Client: The target is the ethyl tert-butyl ether degradation protein EthD from Actinomycetes.

Target sequence: MADKFIQIVFSNPLDGKDDEFNDWYDNVHIPDLLSIPGMLSAQRYNLKDAQIYHAEGSTAPAHRYAVIYEMEGDVNAILGKIQEGVAAGQITMADCLDMSSWQLSFWTARSSEVNA

Starting minibinder: PSPKEALEEHKKFLDENLPDILREMAKENGLEFTSESDEYIGKFMKKHYKKLKKFMKKKFGKKALALMYFILQGYHDIEAQ

Here is the predicted structure of the unmutated complex.
């Protein structure tokens, strides 16, 4: 209970595979991951276009999609269960996912939420 | 086999075979494979991802995507550096 944190995942589909990728992510991947004890919630995001990405000196974002998972417990135990599920065929990876560009990271709150 | 046993089998298989798998894929595609360092292997796999995936699907069938998941798990942030 005391060990709540988030995972942020940045990802891309293979070129031209966005519809298949989003269908798999929404209807297969997220339900599979949320069945793992310690996975509390998931919210997916589209990259929002912004003028700053195109300004001189800027670097364009490398990913079109992100997901934020809320999690609790031992992060390594949860990762182990995900790995077991993939190896056993219980968690299905999709052909349309570009696994070479996939980036994952875990974050704990630095502060309470601050509102405007 | 249990999910835990399946995981250990996949990890052991890749620990023992990954460089040979990459050499075979490279030979089939006319590519050079010249180092077994983790940094080299990571960059090689990302550069030739589509060819590697096609090779893995041909060689390993249904297991290919799971194997690709484990292969790339340790190398996923190399380009972000």

Consultant: All structures and binding changes here are computed predictions, not measurements.

Client: Rank the binder with Y49G and H76F against the start, our first baseline. Which binds more strongly?

Consultant: The baseline is predicted to. In binder helix 2, Y49 hydrogen-bonds to the backbone of target L97 and M99 and lies against D98, M99 and S100. Glycine loses all of that. Binder position 76 makes little contact before or after, so the missing tyrosine is the likelier cause.

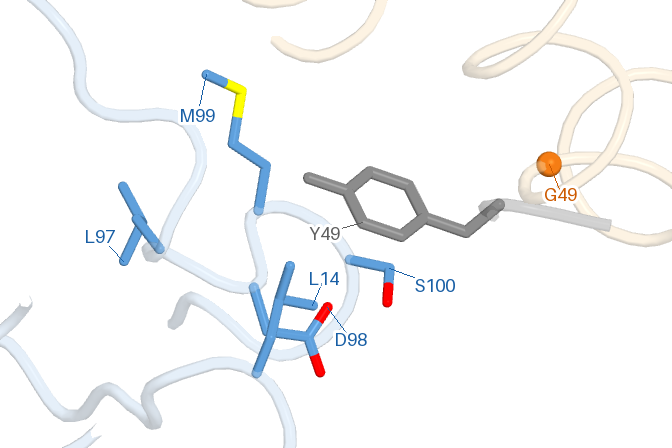
Y49G beside target L14 and L97 to S100, with the old side chain gray, the new one orange and target residues blue. These views use one predicted model apiece and draw its polar contacts as dashes; the text counts only contacts that most of the models share.

Client: Is F70L with A80N bad news for binding?

Consultant: Neither good nor bad, by prediction. In binder helix 3, leucine keeps F70's contact with target Q83 but loses V86 and A87, while N80 only grazes target Q103. Binder A66 and Y69 pick up target V86 and Q83 respectively, which may compensate. Neither swap is kept.

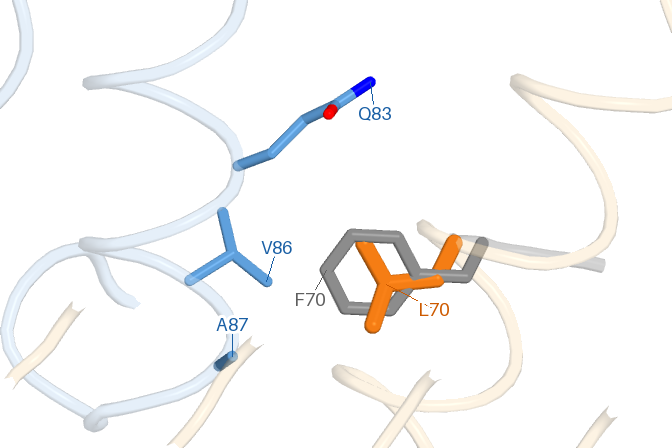
F70L with target Q83, V86 and A87.

Client: In which direction does K11R move binding?

Consultant: No shift is predicted. In binder helix 1, arginine turns a faint contact with target Q83 into a hydrogen bond, perhaps worth little more than the bonds to water it replaces. The baseline stays.

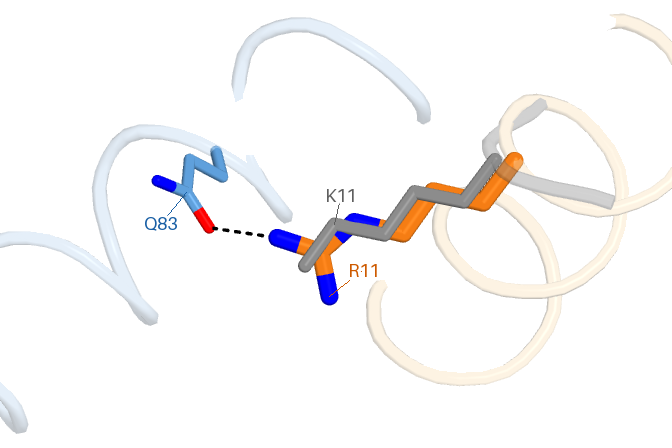
K11R with target Q83.

Client: Do P3N and A66Y leave binding intact?

Consultant: No, they impair predicted binding and are dropped. Binder N3 keeps proline's contacts with target E84 and A88 and adds a hydrogen bond to Q90. Binder Y66 meets target V86, T92 and M93, bonding to the M93 backbone, where alanine only brushed V86. These added contacts don't explain the decline.

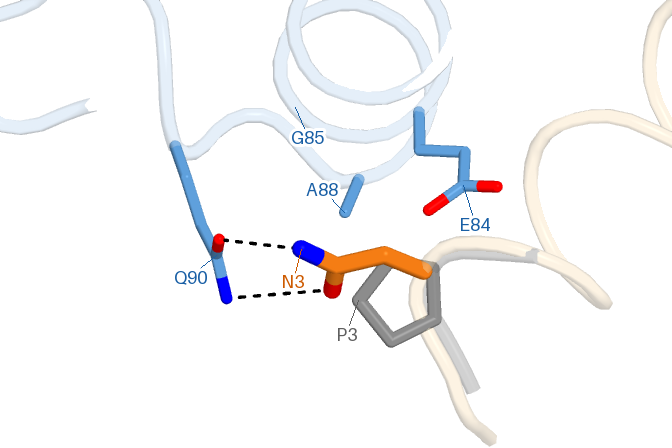
P3N with target E84, G85, A88 and Q90.

Client: Tell me if Y49N with K57R compromises binding.

Consultant: Yes, modelled binding is compromised. Binder N49 reaches only target S100, losing tyrosine's backbone hydrogen bonds. Binder R57 preserves the salt bridge to target D95, while binder K53 loses its own and bonds to the target's L97 backbone. Asparagine is probably too short to replace the ring, and the baseline holds.

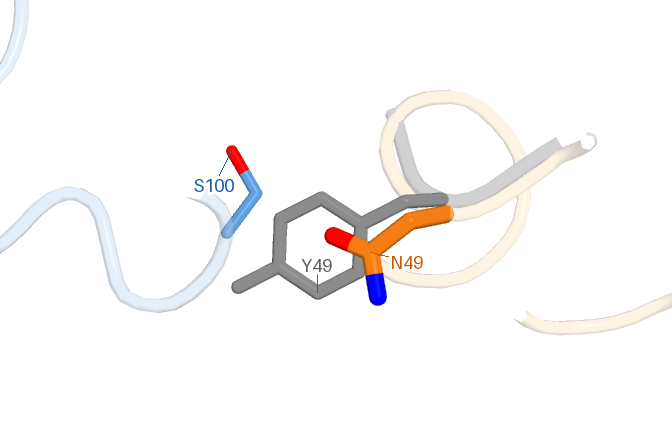
Y49N near target S100, with the old binder laid onto the new pose.

Client: Where does K4R with A66I stand relative to the baseline?

Consultant: Level in predicted binding, so neither carries forward. Binder position 4 skims target E84 either way. Binder I66 sits more fully against target V86 than alanine does, without evident benefit.

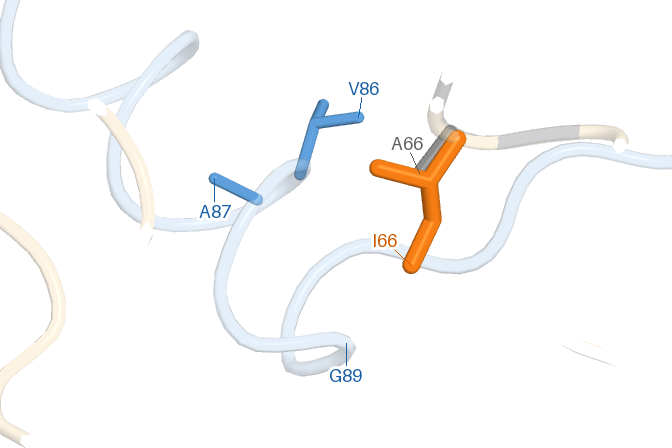
A66I with target V86, A87 and G89.

Client: Rank K4D with Y69M against the baseline.

Consultant: The baseline is predicted to bind far more strongly. The variant cannot be placed reliably, so its contacts are unknown. Binder Y69 normally rests on target V86, M93 and W102, and removing its ring from that hydrophobic patch is a plausible cause. However, K4D also puts a negative charge near target E84, and this round cannot separate the two.

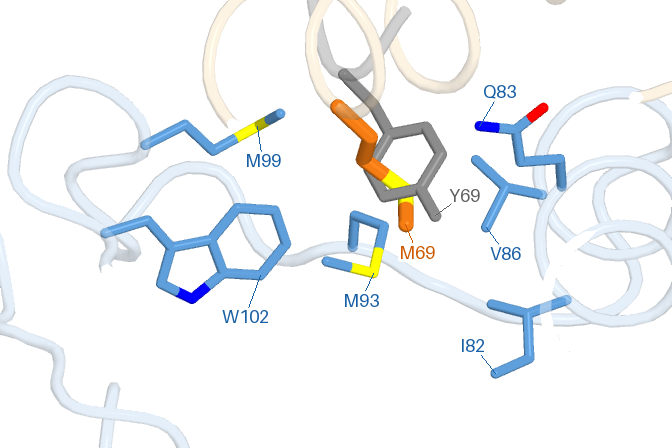
Y69M with target I82, Q83, V86, M93, M99 and W102.

Client: Are L72M and Q73L bad news?

Consultant: No, they're good news for predicted binding, and they form the new baseline. Binder M72 keeps leucine's contact with target M99 and adds S100. Binder L73 trades a hydrogen bond to target Q83 for packing against Q83 and W102. Nonpolar cover seems to suit this methionine and tryptophan surface, though neither swap earns the credit alone.

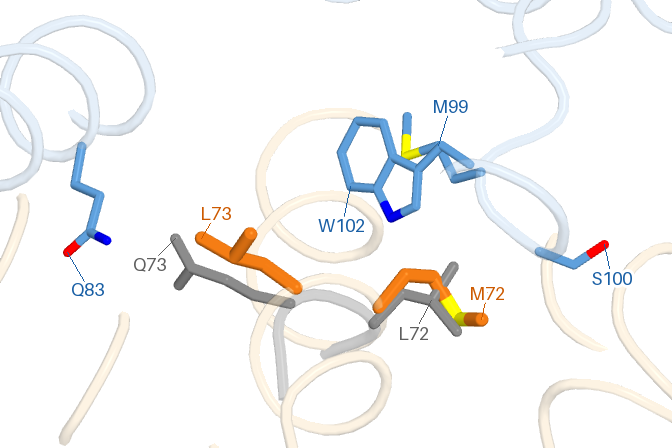
L72M and Q73L with target Q83, M99, S100 and W102.

Client: Which way does binding go with M72Q?

Consultant: Downward, in the prediction. Glutamine still touches target M99 but loses S100, and binder L73 leaves target W102. A new hydrogen bond from binder K11 to target Q83 doesn't make up for it. Glutamine is about as long as methionine, so its polarity is the likely problem. M72 stays.

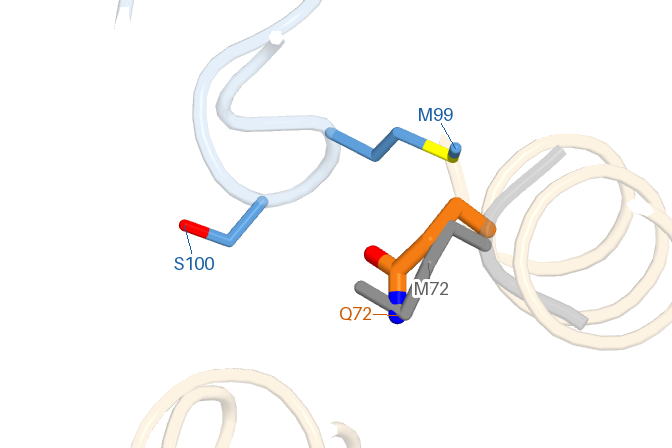
M72Q with target M99 and S100.

Client: Does H76Q leave binding intact?

Consultant: Yes, predicted binding is essentially untouched. In this baseline, binder H76 lies along target S100 to W102 and hydrogen-bonds to M99 and W102. Glutamine instead meets target L104 and bonds to its backbone, while binder M72 gains target W102. One polar arrangement apparently substitutes for another, and H76 remains.

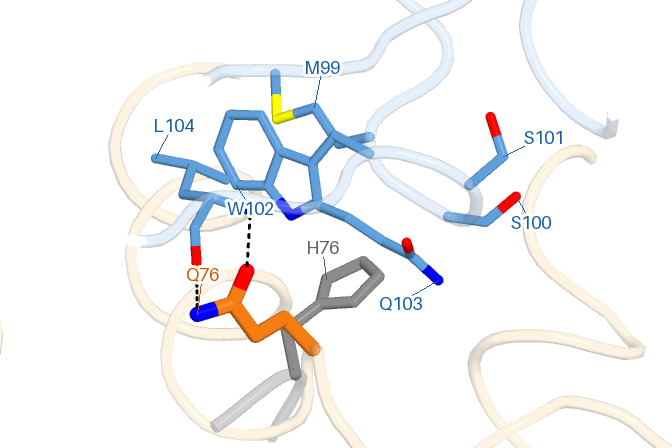
H76Q with target M99 to L104.

Client: Tell me if M68I with L73I compromises binding.

Consultant: No, it is expected to stay intact. Binder position 68 contacts target M99 either way, and binder I73 keeps target W102 while losing Q83. Small gains and losses follow elsewhere. These hydrophobic exchanges seem tolerated, but the baseline is unchanged.

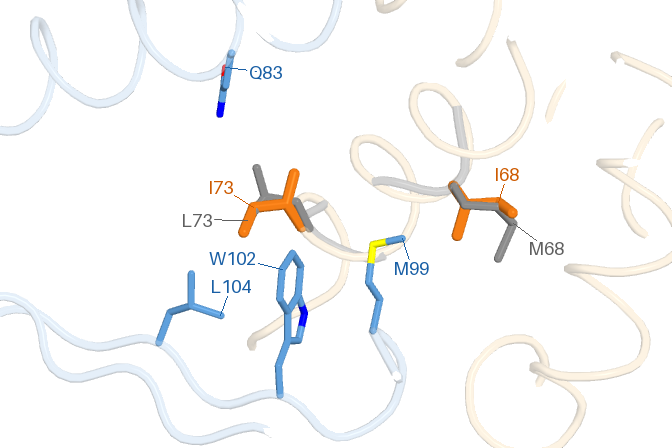
L73I and M68I with target Q83, M99, W102 and L104.

Client: Where does E79I stand?

Consultant: Ahead in predicted binding, so it becomes the baseline. Near the end of binder helix 3, glutamate has no lasting contact, whereas isoleucine reaches target S100. Binder A80 also meets target Q103, although binder L73 and H76 lose contacts with target W102. The gain may come from the new packing or from removing a charge.

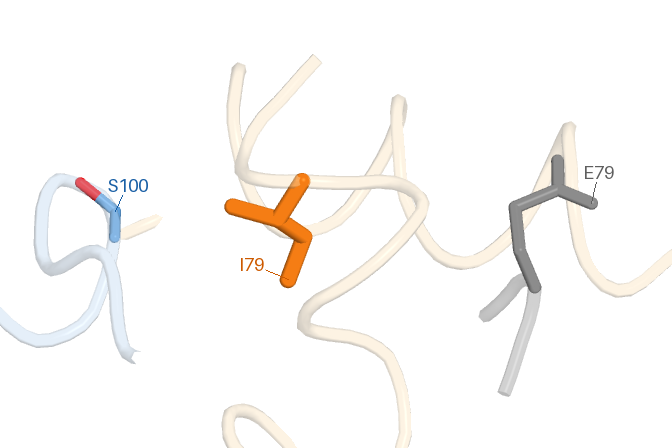
E79I near target S100, with the old binder laid onto the new pose.

Client: Which binds more strongly, the baseline or L65F with Y69K?

Consultant: The baseline, by a large predicted margin. Binder L65 covers target M93, A94 and D95, but phenylalanine retains only D95. Binder K69 still reaches target V86, M93 and W102 and adds M99, yet it brings a charge into hydrophobic surroundings, which is probably costly. Either swap could contribute.

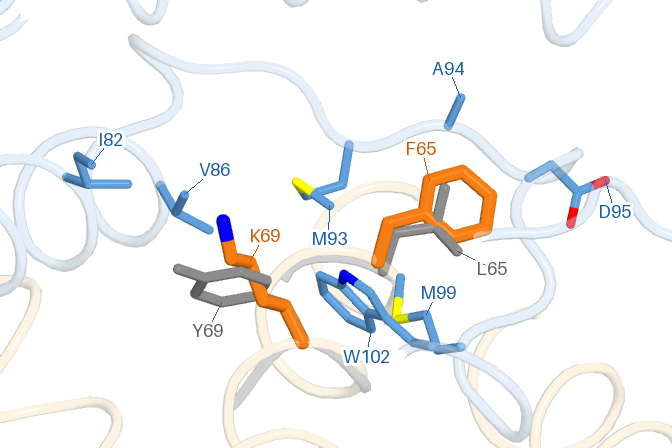
Y69K and L65F with target V86, M93, A94, D95, M99 and W102.

Client: Is K53L with A80N bad news?

Consultant: No, the prediction is good news, and both join the baseline. Binder L53 gives up lysine's salt bridge and hydrogen bond to target D95, only grazing it and L14. Binder N80, like alanine, touches and bonds to target Q103, but adds a hydrogen bond to the W102 backbone. Binder Y49 gains target L14, and binder H76 regains target W102. A80N brought no gain alongside F70L, so the benefit may depend on K53L or on the intervening swaps.

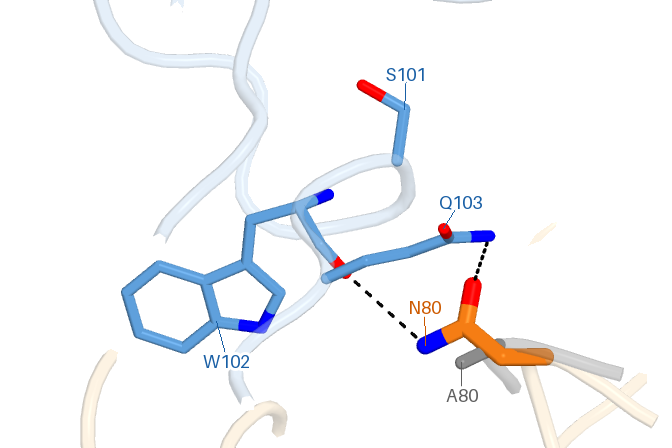
A80N with target S101, W102 and Q103.

Client: Indicate the direction of any change for Y49Q with H76L.

Consultant: Sharply downward in computed binding, so both are dropped. Binder Q49 hydrogen-bonds to target D98, S100 and the M99 backbone, but loses the ring's packing against L14, D98 and M99 and its bond to L97. Binder L76 keeps only target W102, losing Q103 and L104, and binder N80 loses its bond to target Q103. Hydrogen bonds seem a poor substitute for the ring, though both swaps may hurt.

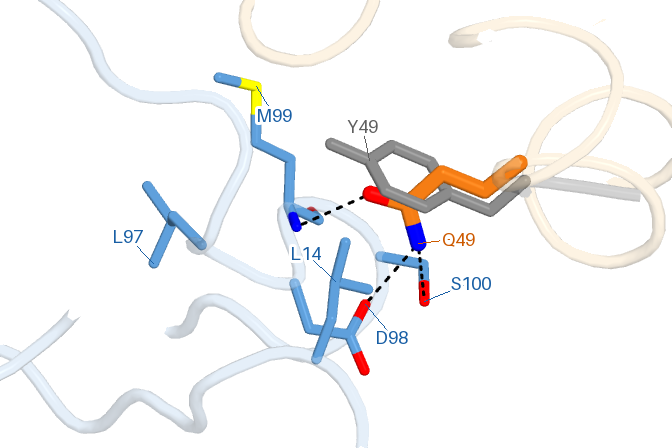
Y49Q with target L14 and L97 to S100.

Client: Does A6L leave binding intact?

Consultant: Yes, it is modelled as essentially unchanged. Binder A6 touches target A87, and leucine extends to A88 with no apparent advantage. Alanine stays.

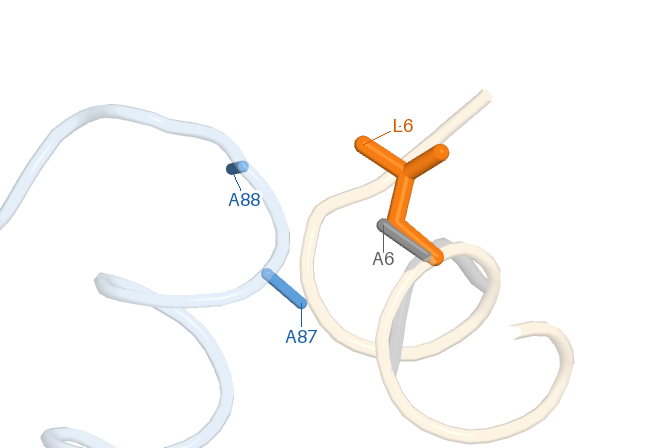
A6L with target A87 and A88.

Client: Which design is best overall?

Consultant: The one carrying K53L, L72M, Q73L, E79I and A80N. It is predicted to bind far better than the start, with a confidently modelled interface.

Its sequence: PSPKEALEEHKKFLDENLPDILREMAKENGLEFTSESDEYIGKFMKKHYKKLLKFMKKKFGKKALALMYFIMLGYHDIINQ

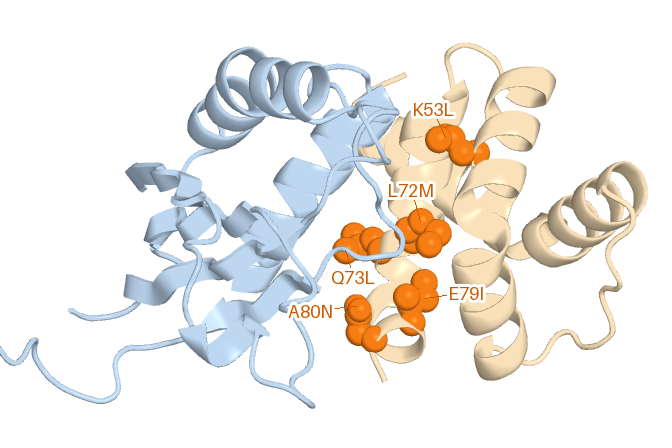
The final complex, with the target pale blue, the binder pale orange and side chains that differ from the start as orange spheres.

Client: What does this target want from a binder?

Consultant: The predictions favor two binder tyrosines: Y49, combining ring packing with backbone hydrogen bonds on the target's L97 to S100 loop, and Y69, covering target V86, M93 and W102. Every variant replacing either fares worse, though each also carries a second swap.

Around them, the predictions favor hydrophobic side chains at binder positions 65, 68, 70, 72 and 73, with some latitude at 68, 70 and 73. Isoleucine beats glutamate at binder 79, although its target contact does not persist in the final design. Hydrogen-bonding side chains at binder 76 and 80 suit target W102 to L104, with N80 favored alongside L53.

They argue against glutamine at binder 72 and, less directly, against a charge at 69 or losing the ring at 49. Extra contacts alone are no reason to keep a swap: those added from helix 1 or position 66 bring no predicted gain.